# Designing a minibinder for a bacterial prolyl isomerase

The target is a bacterial peptidyl-prolyl cis-trans isomerase: MTALKLEDTQVGTGPEAITGDTVEVHYIGRLADGKQFDTSCDRGQPFSFRLGAGQVIPGWDSGIVGMKVGGKRRLFIPANLAYGAASPSPDIPANSPLIFDVELLKVTKP

The starting binder has 64 residues: NKYDEELFEDLKEAVEKNEQPLMVFYFFLRAFKEIKSEKYREKLKELFKEFYEKNKDFFEKKNQ

The site is a hydrophobic pocket lined by target Y27, F37, F47, V56, I57, W60, Y83 and F100. Around it lie target R43, R50, the A53–Q55 loop and the proline-rich P88–I92 loop. The binder's second helix lies across the pocket. Every structure and binding outcome here comes from computer prediction, not from laboratory tests.

## K62L

Binder K62 rests against target P90 and D91. Is K62L predicted to bind better, worse or the same?

Worse. The model cannot place this variant reliably. A positive charge may suit the neighbourhood of acidic D91 better than leucine does. We keep the starting design.

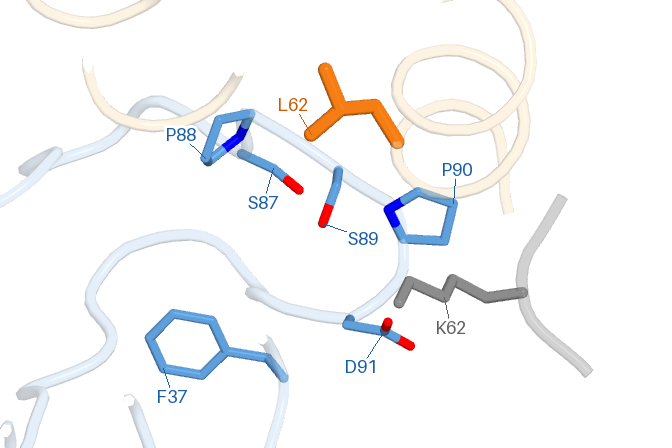
K62L laid onto the earlier pose near target P88, P90 and D91, with the old side chain gray, the new one orange and the target blue. Here and below, any dashes link polar atoms that lie close in one sampled model; the text follows the consensus of the predictions, so the two can differ.

## D10E + F59Y

Binder D10 forms a salt bridge with target R50, and binder F59 grazes target P88 and P90. Would D10E + F59Y make modelled binding worse or better?

Neither, so we drop both. E10 preserves the bridge, and Y59 lies against target P88 and S89. Both mutations largely conserve the chemistry, which probably explains the tie.

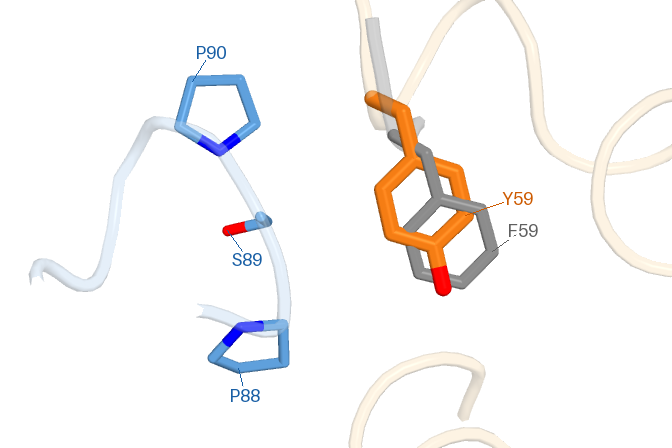
F59Y beside target P88, S89 and P90.

## M23V

Binder M23 reaches target F47, V56, I57 and W60. What does M23V do to predicted affinity?

It lowers it sharply, leaving no dependable pose. Short, branched valine probably cannot fill the depth that flexible methionine reaches. M23 stays.

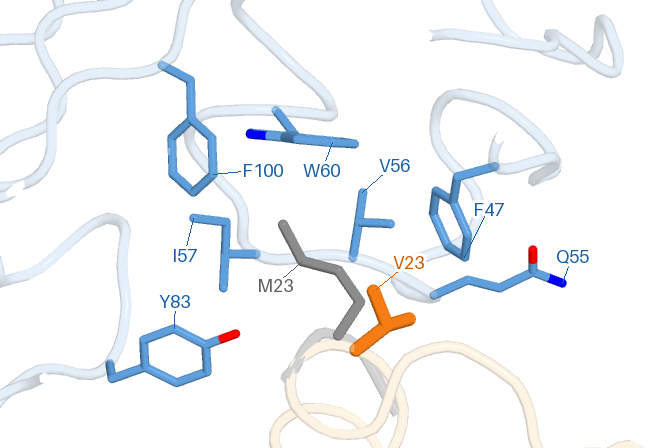
M23V among target F47, V56, I57 and W60.

## A14F + K62Q

Binder A14 has no steady target contact, while K62 touches target P90 and D91. How does predicted affinity change with A14F + K62Q?

It rises, making this the best design so far. F14 settles against target F47, F49 and Q55, while Q62 makes no lasting contact. Binder Q20 loses its hydrogen bond to target D38. The added aromatic packing plausibly outweighs the losses, though the mutations arrive together.

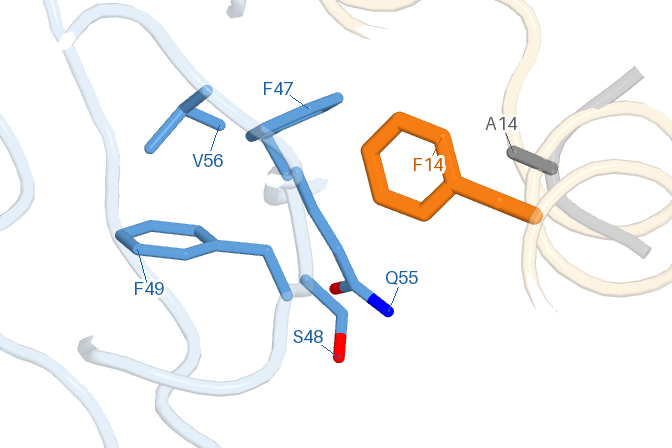
A14F beside target F47, F49 and Q55.

## R30M

Binder R30 hydrogen-bonds to the backbone of target A53 and G54. What binding outcome is predicted for R30M?

Severely impaired binding, with no reliable placement. Methionine has length but cannot donate hydrogen bonds to backbone carbonyls, so an anchor is probably lost. We keep arginine.

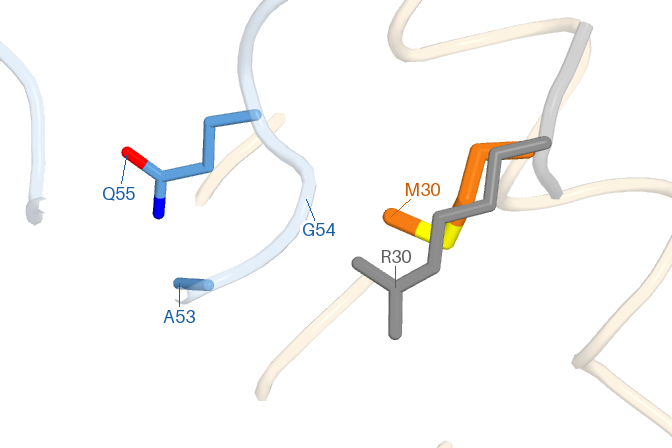
R30M near target A53, G54 and Q55.

## R30S + K61E

Binder R30 holds the target's A53–G54 backbone, and binder K61 forms a salt bridge with target D91. Is R30S + K61E a predicted help, a hindrance or neither?

A major hindrance, and the pose is uncertain. Serine is probably too short to reach that backbone, and glutamate may repel D91. We cannot divide the blame, and we keep neither.

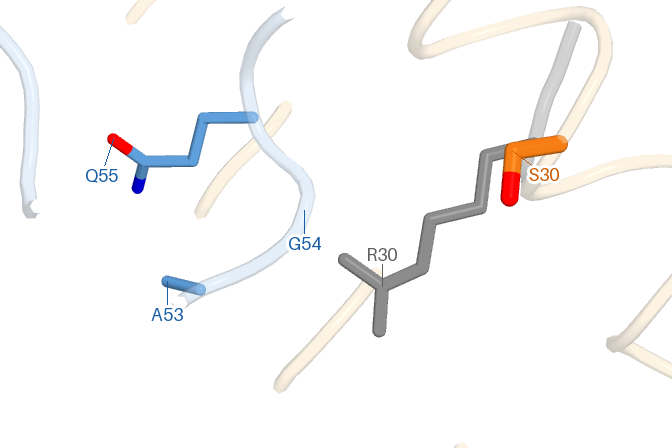
R30S laid onto the earlier pose near target A53, G54 and Q55.

## R30L + F59H

Binder R30 bonds to the same loop, while F59 only brushes target P88, S89 and P90. Is R30L + F59H computed to be better, worse or the same?

Far worse, without a trustworthy pose, so both go. Leucine cannot replace arginine's hydrogen bonds, which could suffice as an explanation, although H59 may contribute.

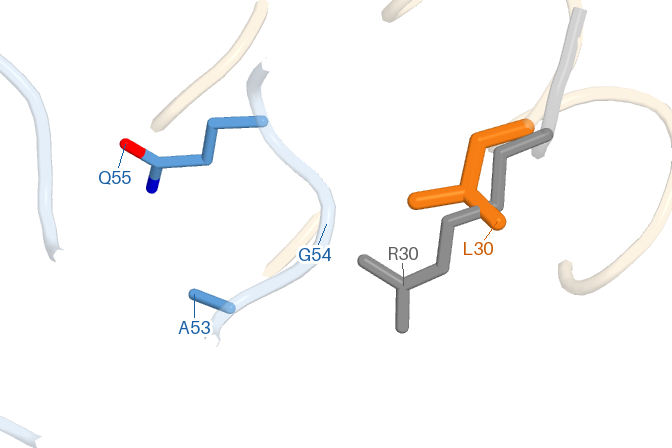
R30L near target A53, G54 and Q55.

## Q20P

Binder Q20 hydrogen-bonds to target Y27 and touches target F47. Would Q20P weaken or strengthen predicted binding?

It makes about no difference, so Q20 stays. Proline gives up the hydrogen bond but contacts target R43 and F47. Packing may compensate for the lost polar contact.

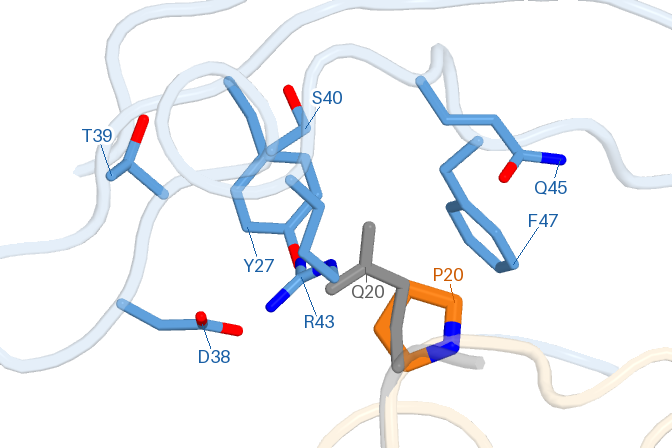
Q20P among target Y27, R43 and F47.

## Q20H

Again we start from binder Q20, against target Y27 and F47. What does Q20H do to computed affinity?

It raises it, and we carry H20 forward. Histidine nestles among target Y27, S40, R43, Q45 and F47 and hydrogen-bonds to the Q45 backbone. Binder P21 also gains contact with target R43. A flat, polar ring seems to suit this partly aromatic rim by packing broadly while still bonding.

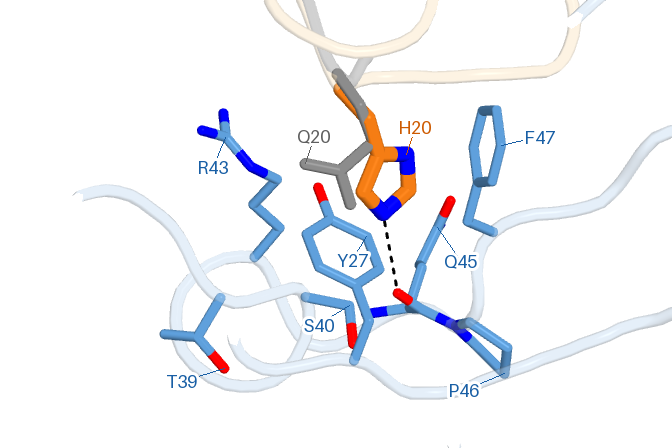
Q20H among target Y27, S40, R43, Q45 and F47.

## N18A + F59I

Binder N18 touches target F47 and hydrogen-bonds to the target's S48 backbone, while binder F59 skims target P88 and P90. How does predicted affinity respond to N18A + F59I?

It falls, and we discard the pair. A18 hardly reaches target F47, and I59 hardly reaches target P90. Losing asparagine's hydrogen bond is a likely cost, but its effect is not isolated.

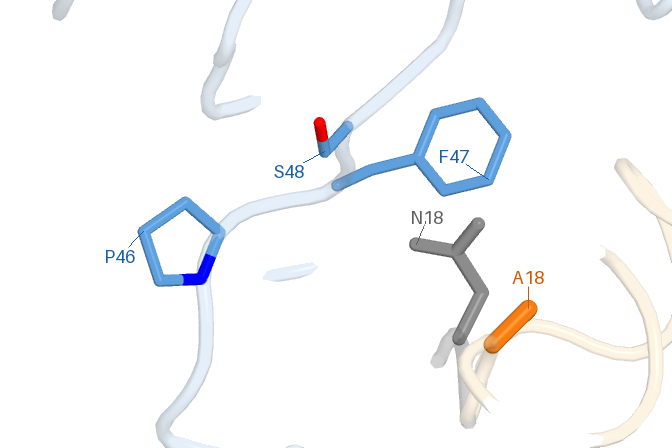
N18A beside target P46, F47 and S48.

## D10Y + P21E

Binder D10 pairs with target R50, and binder P21 leans on target R43. What does the model expect from D10Y + P21E?

Impaired binding, so neither stays. Y10 trades the salt bridge for a hydrogen bond to target Q55. E21 bonds to target Y27 and bridges to R43, but sits near negatively charged target D38. Binder H20 loses much of its packing. Those costs apparently exceed the value of the new bonds.

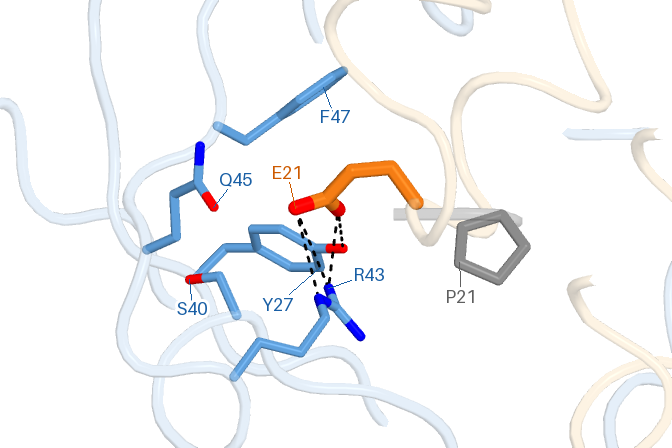
P21E among target Y27, R43 and F47.

## L22M + L29F

Binder L22 contacts target F37, D38, Y83, P88 and I92, with a backbone hydrogen bond to Y83. Binder L29 grazes target Y83 and A86. Is L22M + L29F expected to help, hinder or do neither?

It hinders, and both leucines remain. M22 retains the same partners, while F29 makes no steady contact. These contacts do not readily explain the decline.

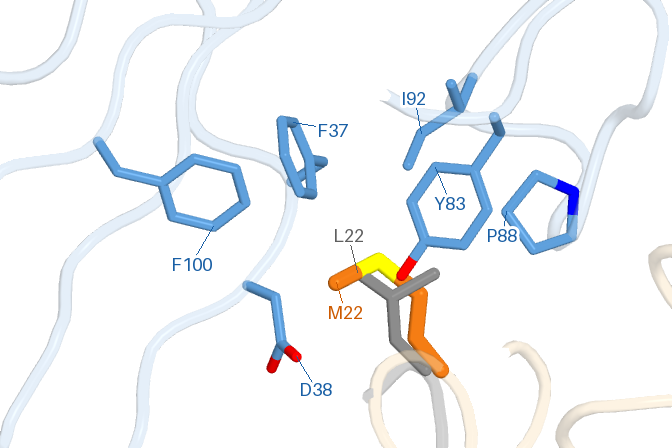
L22M among target F37, Y83, P88 and I92.

## Q62K

Binder Q62 has no steady partner on the target. Is Q62K predicted to be better, worse or the same as the best design so far?

Better, and we keep it. The restored lysine lies against target P90, and binder M23 gains contact with target F100. Attraction to nearby target D91 may help, though no salt bridge appears. This also suggests that A14F drove the earlier gain despite K62Q.

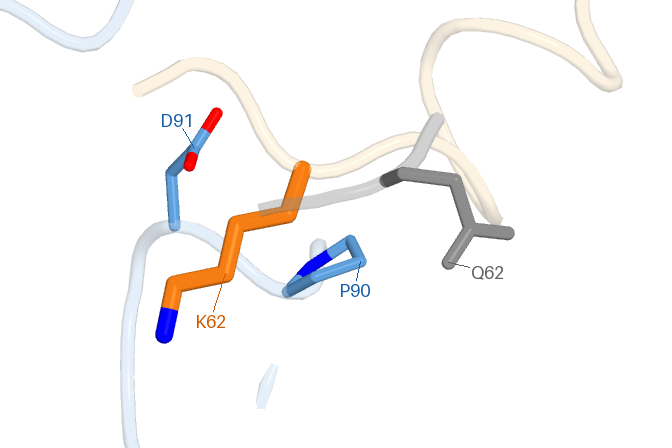
Q62K beside target P90 and D91.

## V24I + F27Y

Binder V24 makes no steady target contact, and binder F27 rests on target Q55. Would V24I + F27Y make modelled binding worse or better?

Better, so both go forward. I24 still lacks a steady partner, and binder Y27 still rests on Q55. Elsewhere, binder D10 gains a hydrogen bond to target Q55 and binder K17 meets target S48, while binder H20 loses some hydrogen bonds. A subtle repositioning may be responsible, but neither mutation's own contacts explain the gain.

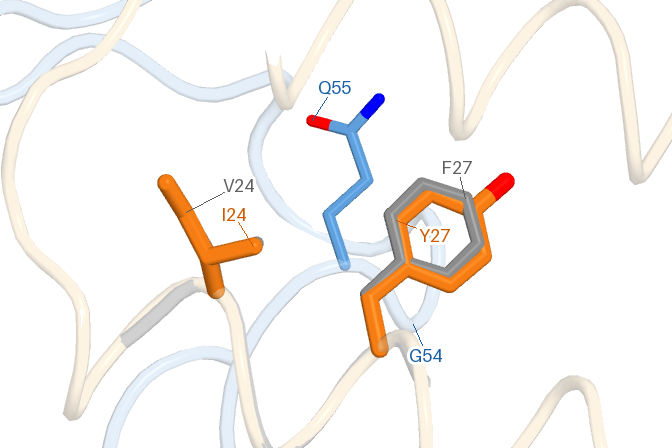
V24I + F27Y with target G54 and Q55.

## Y27W + R30Q

Binder Y27 lies on target Q55, and binder R30 bonds to the target's A53–G54 backbone. What does Y27W + R30Q do to predicted affinity?

It lowers it greatly, and we reject both. W27 still contacts Q55, but Q30 only brushes G54, and binder D10 loses its bonds to target R50 and Q55. Shorter, neutral glutamine apparently cannot stand in for arginine, though tryptophan's bulk may also matter.

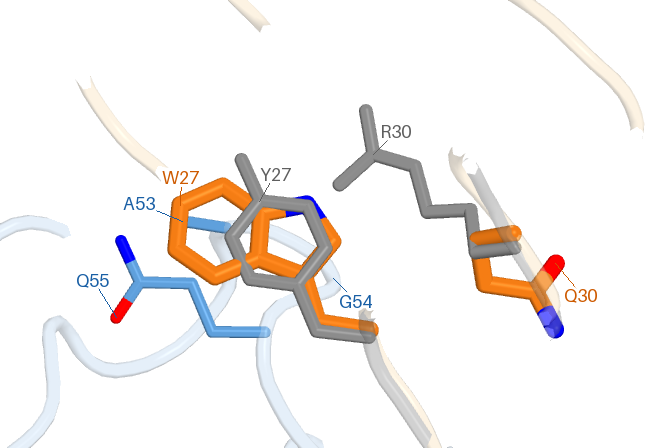
Y27W + R30Q near target A53, G54 and Q55.

## K61L

Binder K61 now only skirts target P90 and D91. How does predicted affinity change with K61L?

It falls, so lysine stays. L61 meets target P90, but binder K62 loses that contact and binder N63 loses its hydrogen bonds to target D91. Leucine may rearrange the tail, besides removing a charge near D91.

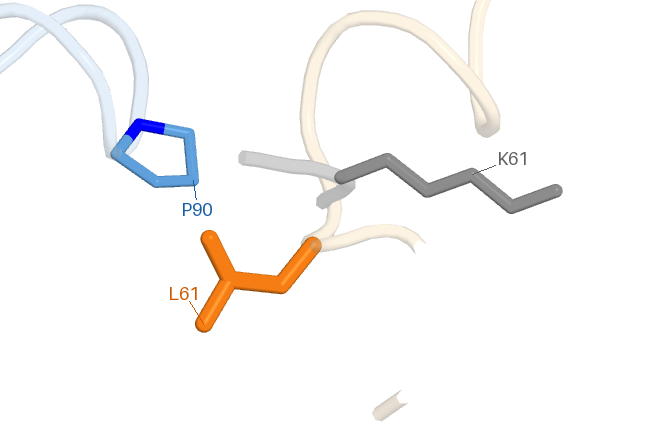
K61L beside target P90.

## What the target wants from a binder

The best design overall carries A14F + Q20H + V24I + F27Y: NKYDEELFEDLKEFVEKNEHPLMIFYYFLRAFKEIKSEKYREKLKELFKEFYEKNKDFFEKKNQ

It is predicted to bind far better than the start, with a confidently modelled interface.

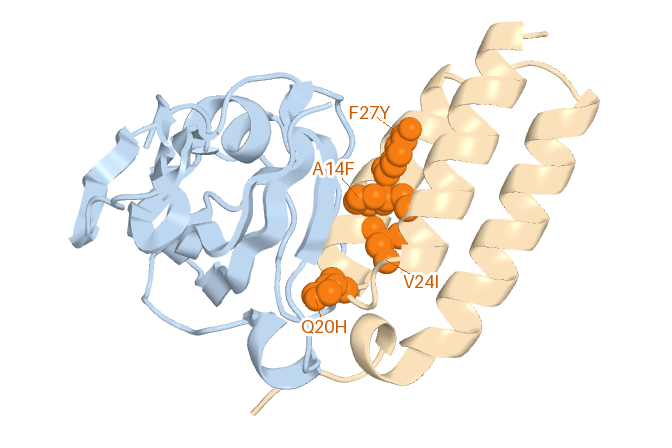
The final complex, with the target pale blue, the binder pale orange and the side chains that differ from the start as orange spheres.

The predictions favor a long hydrophobic side chain at binder position 23, reaching target F47, W60 and F100. Binder L22 and Y26 pack beside it, although Y26 is never varied. They also favor arginine at binder 30 for the target's A53–G54 backbone, since every variant lacking it fares far worse.

Around the rim, the model prefers an aromatic ring at binder 14 against target F47 and F49, histidine at 20, and lysines at 61 and 62 near target P90 and D91. Evidence from paired mutations also supports an acid at binder 10 for target R50, asparagine at 18 for the target's S48 backbone, and I24 together with Y27.

The predictions argue against shortening binder M23, replacing R30, putting leucine at 61 or 62 and, less certainly, bringing an acid close to target D38 or D91.